Mutating an antibody Fv against an S1 motif domain-containing protein

A tryptophan on a strand offered both a broad aromatic ring and backbone hydrogen-bonding groups at this site on an S1 motif domain-containing protein from Streptosporangiaceae. Nearby lay a helical stretch bearing histidine, methionine, leucine and glutamate, and a leucine in a loop. All structures here were computed, and every effect on binding was a model's judgment of the interface rather than a measurement.

Target sequence: MSTPTETAPTIGRIVHYKLSGHDVSMINLESMQSFGGQSVIRSPAKLGDVLPAIITRTYEGSGSAVNLQVFLDGNHSYWATSRSQGTDHGQWSWPTRA

Starting Fv: VH: DVQLQESGPSLVKPSQTLSLTCSVTGDSITDGLWSWIRKFPGNRLEYMGYVDDEGEKHYNPSLKSRISITRDTSKNQYYLDLNSVTTEDTATYYCANGGFVYWGQGTLVTVSA VL: DIVLTQSPATLSVTPGNSVSLSCRASQSLNKKVHWYQQKSHESPRLLIKFASKSMSGIPSRFSGSGSGTDFTLSINSVETEDFGMYFCQQVQTEPSTFGGGTKLEIK

Folding the sequences together gives this model.
């Protein structure tokens, strides 16, 4: 039985991404002016939120590092760069099927 | 309103540990990130690191092994310890929140024999 | 680390005139750039977040533009209270980094 953690990342794959504290600070800072009556973010970002993301770039020779377009709940997304595979804050992982 | 204030010694000898306190009022340090930034003579700014909502520490690699950022949630304070300082660590030290909206007034720390 | 190059280092201007301050990045930042003002003996003040979004309470004469690697802070009709240092900061990649600053001074 193979595990998803052994699969090399490729552009266009859908993964899970766990927000870091830096990610949350930037996401919420950006949305603070957006609440002035134009955009709706029903689930503001929280530390450790796990969100769907698409791999937009891989790096030759950098192991598991990728760039991600992270999909926030609502009509916004967040570009996270140079994130490694894992289950800690600021890391991406293959969706589990257990 | 949120206010941050740095405190600590203004003079530190080489090879000693620089220790600073940031006192926060108007918000809880268990909410969001809490950072240290320093400004060297000549106006160069350096982001040093932060402590997050769960108390995890995140450091600029340039300072790794020398830096420690900790917090005391009961006092609503967080701290900077910088080990083995040299005269190159002379700077004005600021505490700031993770969104960089609120900054302390800054404290000049001089490292000299 | 991402290098931010600010130019000019010093900009002398007569109040009432308009100026533009440049911040150039060593790699693409999309719009992940903040601009700060720092007056003598004060802490930095966040003026513009994410290249072009003004913080609450910032005078409308301040505006930001740019994306990718080239960013500009514009000040229309400079007032005497505007003199001081201006810094850009990238928040795309940790560790966050700052430009070397532009000093805006009275001509």
């Amino acid at each position: 039985m193979s595990t998803p953690t052994e699969t090399a990342p490729t552009i266009g794959r859908i993964v899970h991404y766990k927000l870091s504290g830096h990610d949350v600070s930037m996401i919420n800072l950006e949305s603070m002016q957006s609440f002035g009556g134009q955009s709706v973010i029903r689930s503001p970002a929280k530390l450790g939120d796990v969100l769907p993301a698409i791999i937009t770039r891989t790096y030759e020779g950098s192991g598991s590092a990728v760039n991600l377009q992270v999909f926030l709940d609502g009509n916004h997304s967040y570009w996270a760069t140079s994130r490694s595979q894992g289950t800690d804050h600021g890391q991406w992982s293959w969706p589990t099927r257990a | 309103d949120v206010q941050l204030q740095e405190s600590g010694p203004s003079l530190v000898k080489p090879s000693q540990t620089l220790s600073l306190t940031c006192s926060v009022t108007g918000d809880s340090i268990t909410d969001g990130l809490w950072s240290w930034i320093r400004k060297f003579p000549g106006n160069r700014l350096e982001y040093m690191g932060y402590v997050d909502d769960e108390g995890e520490k995140h450091y600029n690699p340039s300072l790794k092994s020398r830096i420690s950022i900790t917090r005391d949630t009961s006092k609503n304070q967080y701290y900077l310890d910088l080990n083995s300082v040299t005269t190159e660590d002379t700077a004005t030290y600021y505490c700031a929140n993770g969104g960089f909206v609120y900054w302390g007034q800054g404290t000049l720390v001089t490292v000299s024999a | 680390d991402i290098v931010l190059t600010q130019s000019p280092a010093t900009l002398s201007v007569t109040p009432g005139n308009s100026v533009s301050l440049s911040c150039r990045a060593s790699q693409s930042l999309n719009k992940k750039v903040h601009w700060y003002q720092q007056k003598s003996h004060e802490s930095p003040r966040l003026l513009i977040k994410f290249a072009s979004k003004s913080m609450s309470g910032i005078p409308s004469r301040f505006s930001g533009s740019g994306s990718g690697t080239d960013f500009t802070l514009s000040i229309n009709s400079v007032e005497t209270e505007d003199f001081g240092m201006y810094f850009c900061q990238q928040v795309q990649t940790e560790p966050s980094t700052f430009g070397g600053g532009t000093k805006l001074e009275i001509k």

Numbering ran sequentially along each chain, not by an antibody scheme. At the start, the light chain met target Trp79 and Thr81 on the strand and His22, Met26, Leu29 and Glu30 in the helical stretch. The heavy chain lay against target Gly21, Ser25, Met26 and Leu47. Each trial mutated the incumbent, the best design so far, and was compared with it.

Trial 1 changed light-chain Leu29 to Thr, and predicted affinity fell. This CDR-L1 leucine had made no steady target contact, yet the variant could not be placed confidently. Leucine here often anchors the loop in the antibody core, so the smaller, polar threonine may have loosened it.

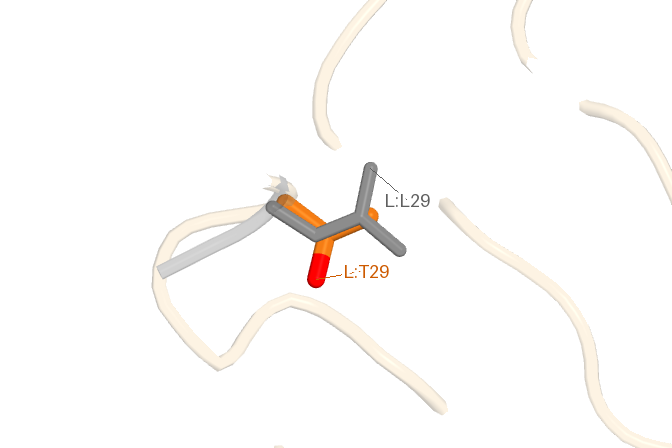
Light-chain Leu29 to Thr, overlaid on the earlier pose with no target residue in range; close-ups show old side chains gray, new ones orange and target residues blue. Dashes in these pictures mark polar contacts in a single prediction; a bond that most other predictions lack is treated as absent in the text.

In trial 2, light-chain Lys53 to Gln was predicted to bind better. The CDR-L2 lysine had formed a salt bridge with target Glu30, which glutamine only grazed. Meanwhile, the hydrogen bond to the target Trp79 backbone passed from light-chain Lys32 to Gln92. Exposed salt bridges often contribute little because water competes for both charges, though the contacts did not clearly explain the gain. The variant became the incumbent.

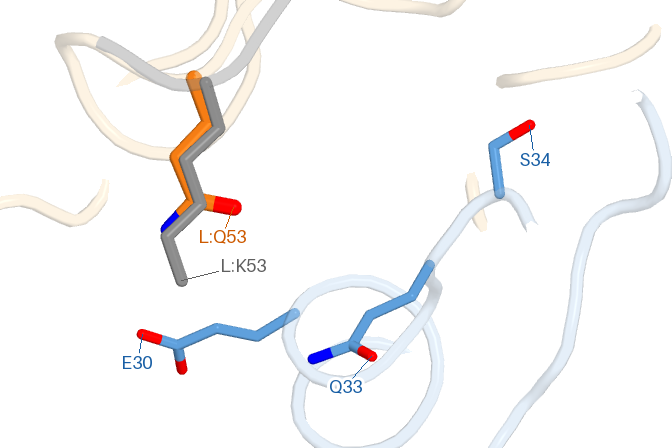
Light-chain Lys53 to Gln beside target Glu30, Gln33 and Ser34.

Trial 3, light-chain Ser54 to Leu, left predicted affinity about level. Neither side chain kept contact with the target, so the added hydrophobic surface apparently had nothing to cover. Serine stayed.

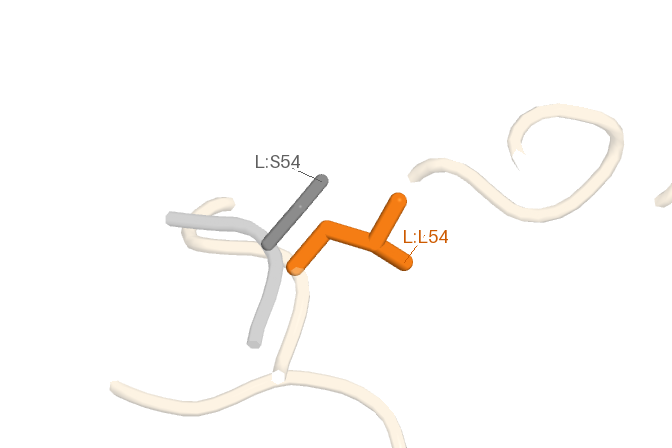
Light-chain Ser54 to Leu, with no target residue near enough to draw.

Heavy-chain Glu54 to Pro, in trial 4, brought a large predicted loss. The CDR-H2 glutamate had rested against target Leu47, and the proline variant had no reliable pose. Proline restricts the backbone and lacks an amide hydrogen, so it may have distorted this turn.

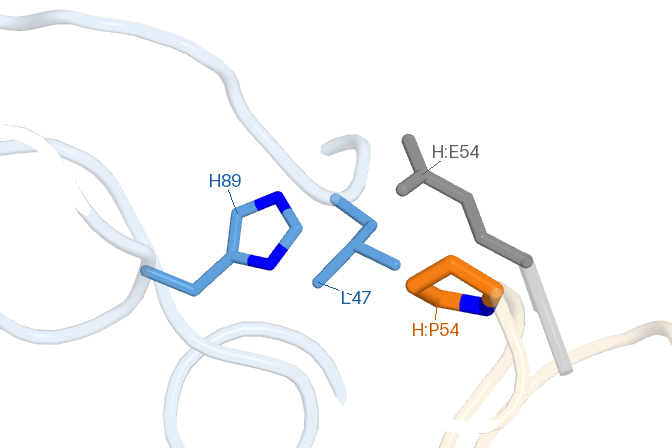
Heavy-chain Glu54 to Pro near target Leu47 and His89.

Trial 5 paired heavy-chain Asp52 to Leu with Asp53 to Phe and was predicted to bind worse. Both aspartates had touched target Leu47. Leu52 kept that contact, but Phe53 found no steady partner, and a hydrogen bond from light-chain Thr93 to target Thr81 disappeared. Hydrophobic replacements might seem natural beside a leucine, but this pair may have sacrificed polar groups that shaped the loop.

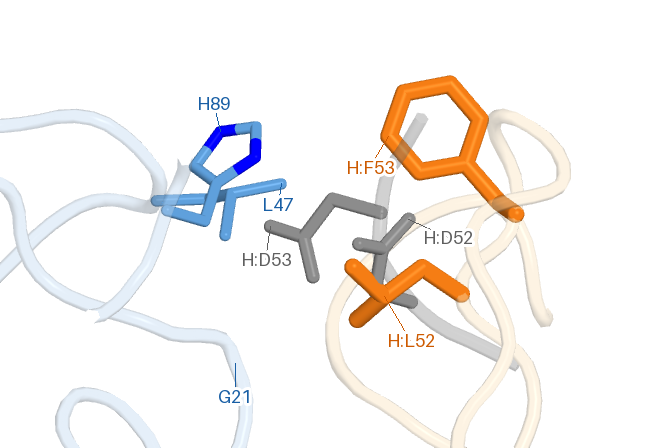
Heavy-chain Asp52 to Leu and Asp53 to Phe with target Gly21, Leu47 and His89.

Trial 6 combined heavy-chain Gly99 to Thr with light-chain Gln92 to Phe, and predicted affinity fell sharply. Gly99 in CDR-H3 had skimmed target Ser25, Met26 and Leu29. Gln92 in CDR-L3 had lain against target Trp79 and Thr81 and hydrogen-bonded to both, which a phenylalanine side chain cannot do. No dependable pose emerged, and either mutation could have been responsible.

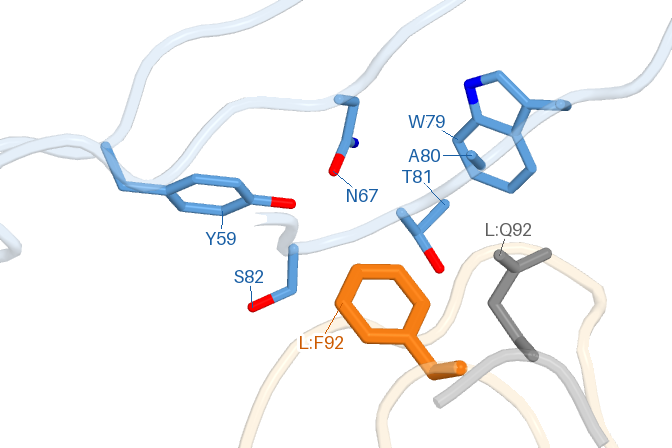
Light-chain Gln92 to Phe near target Asn67, Trp79 and Thr81.

For trial 7, heavy-chain Gly99 went to Pro, and light-chain Asn30 to Leu, Phe50 to Met and Val91 to His. The variant was predicted to bind far worse. Asn30 had touched target Trp79, Phe50 had covered Met26, Leu29 and Glu30, and Val91 had met Met26 while its backbone hydrogen-bonded to His22. With so much disturbed and the resulting pose uncertain, no single cause could be identified.

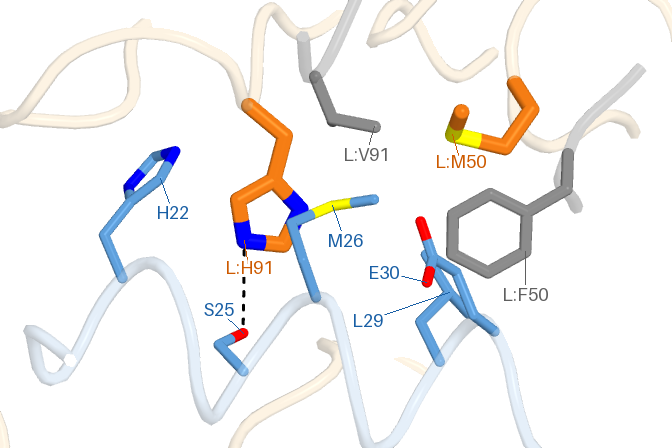
Light-chain Val91 to His and Phe50 to Met beside target His22, Met26, Leu29 and Glu30.

Trial 8 changed only heavy-chain Gly99 to Val, for a large predicted loss. Glycine's faint contacts with target Ser25, Met26 and Leu29 gave way to an unsettled complex. Since the threonine and proline variants had fared similarly, this position probably lacked room for a side chain or needed glycine's backbone freedom. A faint contact need not mean a cavity waiting to be filled.

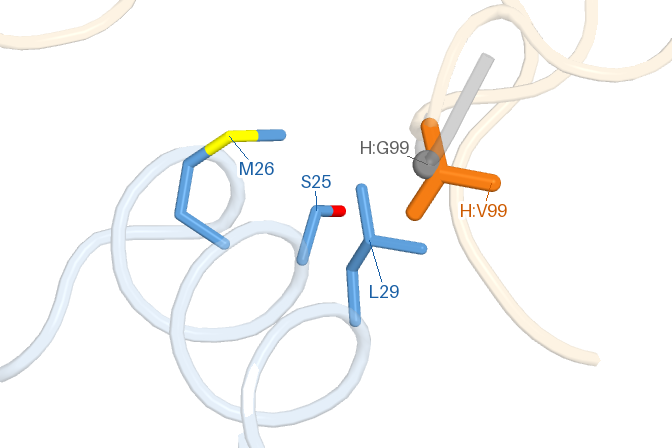
Heavy-chain Gly99 to Val against target Ser25, Met26 and Leu29.

Trial 9 took heavy-chain Leu33 to His and Phe100 to Gly, with light-chain Phe50 to Tyr and Val91 to Ser. Predicted affinity dropped steeply. Leu33 in CDR-H1 had covered target Gly21 and Ser25, and the other three had all touched Met26. The model could not settle on a pose. Stripping hydrophobic cover from the helix was a plausible cause, but the individual effects remained unknown.

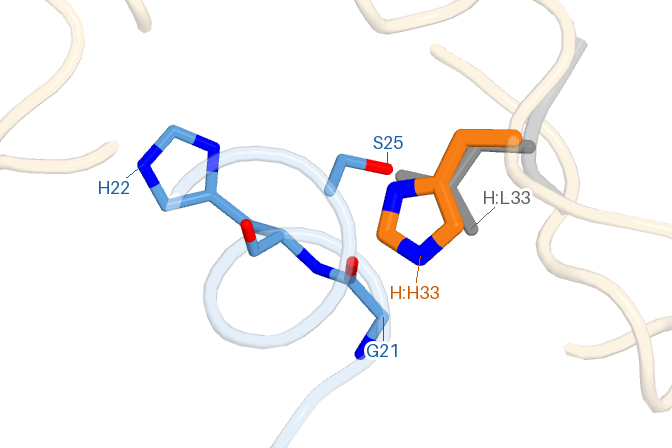
Heavy-chain Leu33 to His, overlaid on the earlier pose, near target Gly21, His22 and Ser25.

With light-chain Val91 to Thr in trial 10, predicted affinity rose. Threonine, shaped like valine but carrying a hydroxyl, kept the backbone hydrogen bond to target His22 and the contact with Met26. Light-chain Lys32 took back the bond to the target Trp79 backbone from Gln92, which also lost packing on Thr81, and heavy-chain Phe100 left target Met26. A small polar group may have suited the histidine's surroundings, although no new side-chain bond confirmed this. Thr91 was carried forward.

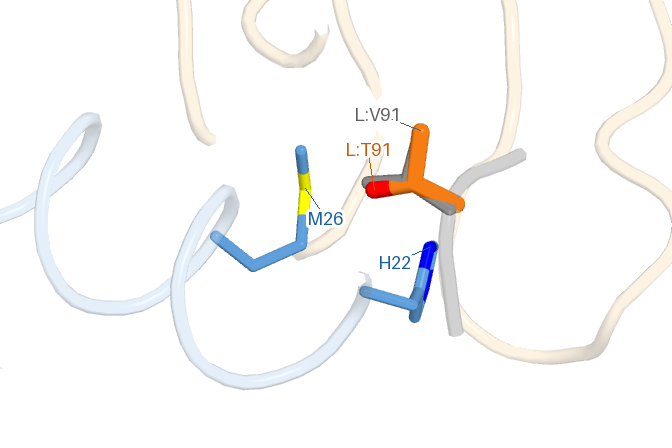
Light-chain Val91 to Thr beside target His22 and Met26.

Light-chain Gln92 to Arg, in trial 11, was expected to hurt badly. Glutamine had packed against target Trp79 and hydrogen-bonded to Thr81, whereas the arginine variant could not be positioned reliably. Together with the earlier phenylalanine variant, this suggested that the spot suited a neutral polar group of modest size.

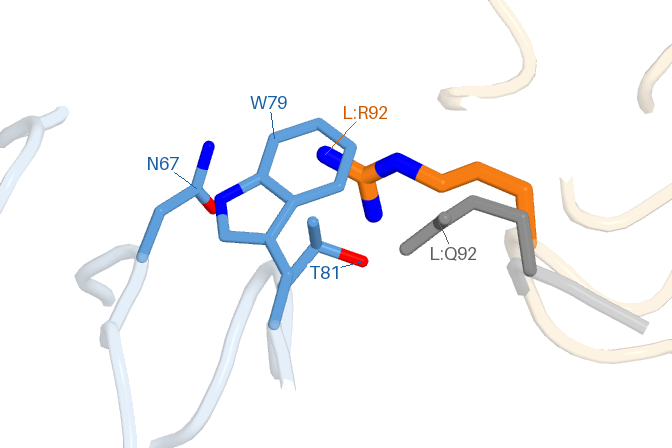
Light-chain Gln92 to Arg, overlaid on the earlier pose, with target Asn67, Trp79 and Thr81.

Trial 12 introduced heavy-chain Leu33 to Ser, Tyr50 to Trp and Gly98 to Asp, plus light-chain Phe50 to Val. The outcome was a large predicted loss. Leu33 and Phe50 had covered the target helix, while Tyr50 had brushed target His22 and Gly98 had brushed Ser25 and Met26. No convincing pose remained. Shrinking two hydrophobic contacts, enlarging a ring and placing a charge near methionine could each have contributed.

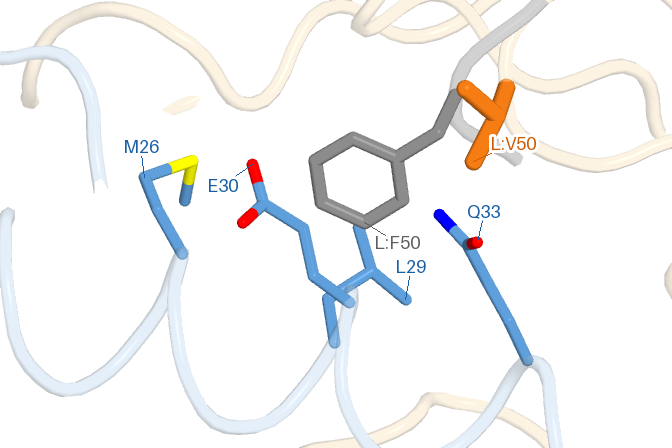
Light-chain Phe50 to Val near target Met26, Leu29, Glu30 and Gln33.

In trial 13, light-chain Lys32 to Tyr and Ser54 to Leu made little difference to predicted affinity. Tyrosine preserved the hydrogen bond to the target Trp79 backbone and added packing on Tyr78 and Trp79, while heavy-chain Val101 reached target Met32. Leu54 again stayed clear of the target. The extra contacts brought no evident benefit, and the incumbent stood.

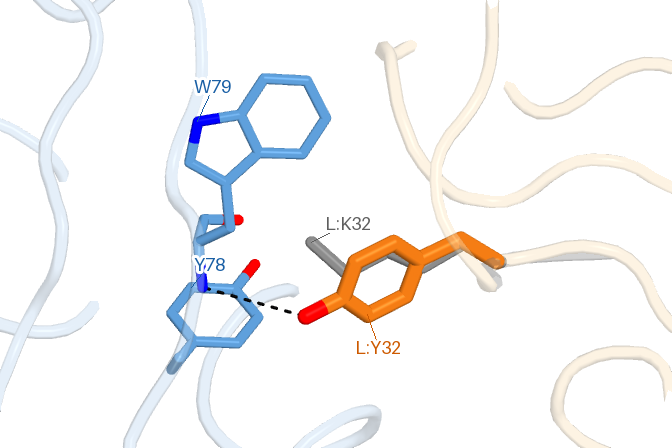
Light-chain Lys32 to Tyr beside target Tyr78 and Trp79.

Trial 14 made four light-chain mutations, Asn30 to His, Lys32 to Tyr, Met55 to Phe and Thr91 to Ser, and was predicted to bind better. His30 stayed against target Trp79, and Tyr32 bonded to that residue's backbone while packing on Met26 and Tyr78. Ser91 kept threonine's contacts. Phe55 in CDR-L2 reached target Met32, where methionine had made no steady contact, and heavy-chain Val101 joined it. Aromatic rings pack well against methionine, so this wider patch may have helped, but no mutation was isolated. All four entered the incumbent.

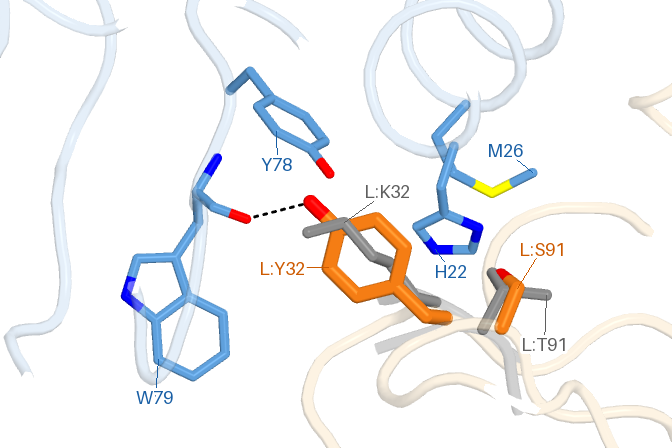
Light-chain Lys32 to Tyr and Thr91 to Ser with target His22, Met26, Tyr78 and Trp79.

Trial 15 returned light-chain Ser91 to Thr and changed light-chain Ser96 to Thr, with no appreciable predicted effect. Position 91 held the same contacts with target His22 and Met26, and position 96 had no steady contact either way. Serine and threonine thus seemed interchangeable at 91, consistent with a hydrogen bond made by the backbone. Both serines were retained.

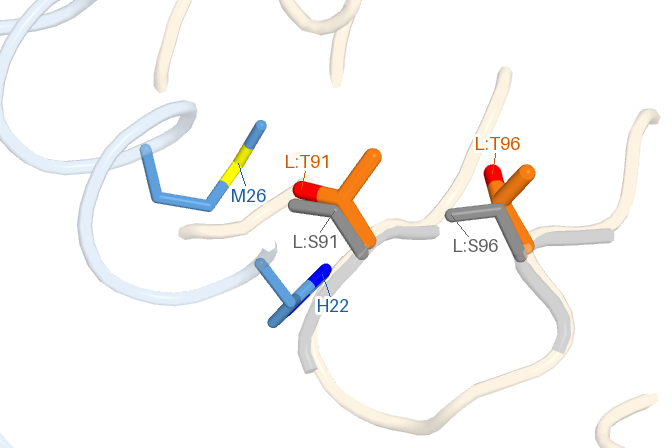
Light-chain Ser91 to Thr and Ser96 to Thr, with target His22 and Met26.

Trial 16 changed heavy-chain Val101 to Leu and light-chain Gln53 to Tyr, Phe55 to Trp and Ser91 to Leu. Binding was predicted to be much weaker. Val101 and Phe55 had shared target Met32, Gln53 had grazed Glu30, and Ser91 had sat against His22 and Met26. Every replacement was larger, so crowding might explain why no trustworthy pose formed, though it could not be localized.

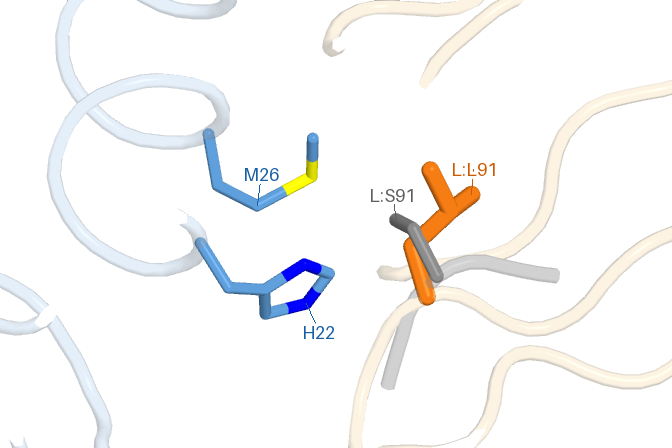
Light-chain Ser91 to Leu next to target His22 and Met26.

In trial 17, heavy-chain Glu54 to Gln and Val101 to Ser accompanied light-chain Tyr32 to Phe and Ser91 to Gly. Predicted affinity plunged. The original residues had touched target Leu47, Met32, the Trp79 region and the His22 region, respectively, and the new complex was too uncertain to interpret. Losing the tyrosine hydroxyl or thinning the packing on the methionines may have mattered, but these effects were inseparable.

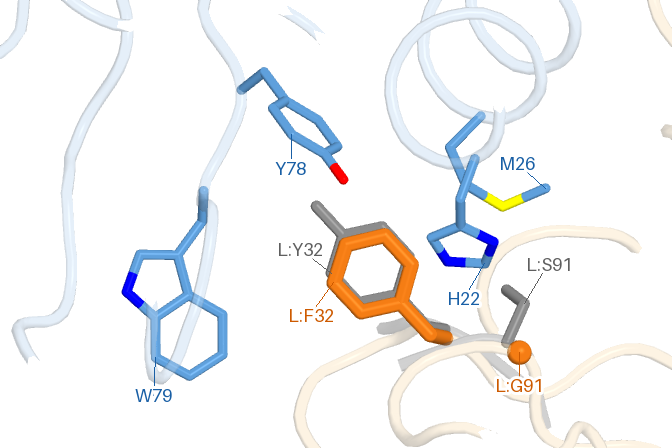
Light-chain Tyr32 to Phe and Ser91 to Gly, overlaid on the earlier pose, with target His22, Met26, Tyr78 and Trp79.

Trial 18, heavy-chain Asp53 to Thr with Gly98 to Leu, gave a predicted gain. Leu98 in CDR-H3 packed against target Ser25, which glycine had scarcely reached, and heavy-chain Leu33 gained contact with target Val24. Thr53 only brushed target Leu47, and light-chain Tyr32 lost its packing on target Tyr78. Unlike its neighbor Gly99, position 98 apparently had room for a hydrophobic side chain, although the gain belonged to the pair. Both were kept.

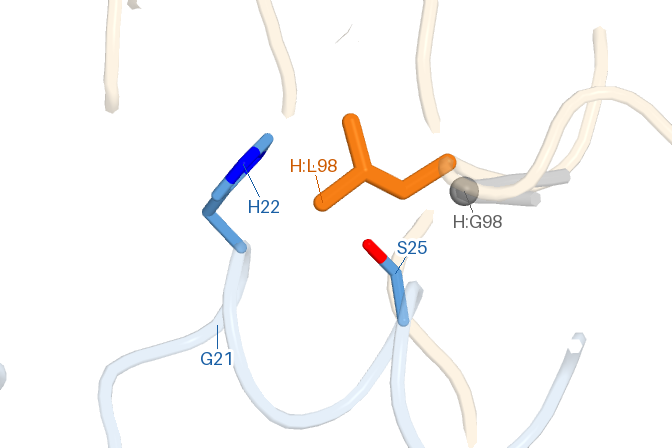
Heavy-chain Gly98 to Leu near target Gly21, His22 and Ser25.

That variant was the best overall and was predicted to bind far better than the start, with moderate confidence in its interface. It carried heavy-chain Thr53 and Leu98 and light-chain His30, Tyr32, Gln53, Phe55 and Ser91.

Final Fv: VH: DVQLQESGPSLVKPSQTLSLTCSVTGDSITDGLWSWIRKFPGNRLEYMGYVDTEGEKHYNPSLKSRISITRDTSKNQYYLDLNSVTTEDTATYYCANLGFVYWGQGTLVTVSA VL: DIVLTQSPATLSVTPGNSVSLSCRASQSLHKYVHWYQQKSHESPRLLIKFASQSFSGIPSRFSGSGSGTDFTLSINSVETEDFGMYFCQQSQTEPSTFGGGTKLEIK

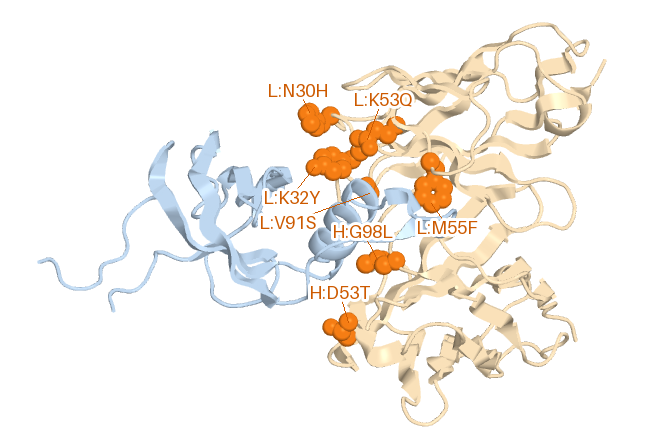
The final complex, with the target pale blue, the binder pale orange and side chains differing from the start as orange spheres.

Overall, the predictions favored hydrophobic cover over the target's helical face and nearby Met32. Heavy-chain Leu33 and Leu98 covered target Gly21, Val24 and Ser25, light-chain Phe50 covered Met26, Leu29 and Glu30, and light-chain Phe55 and heavy-chain Val101 shared Met32. None of these was tested alone. Heavy-chain Asp52 and Glu54 stayed against target Leu47.

Around that patch, the predictions favored well-placed polar groups: serine or threonine at light-chain 91 beside target His22, glutamine at 92 for Thr81, and tyrosine or lysine at 32 for the Trp79 backbone, with His30 against Trp79. Light-chain Lys49 bonded to the backbone of target Leu29 and Met32. Neutral glutamine was preferred to lysine at light-chain 53, and in the final model it hydrogen-bonded to target Glu30 while light-chain Lys31 supplied a salt bridge.

The clearest things to avoid, by these predictions, were replacing heavy-chain Gly99, proline at heavy-chain 54, arginine at light-chain 92 and threonine in place of light-chain Leu29. With less certainty, they also argued against bulk at light-chain 91 and against making heavy-chain 52 and 53 hydrophobic together.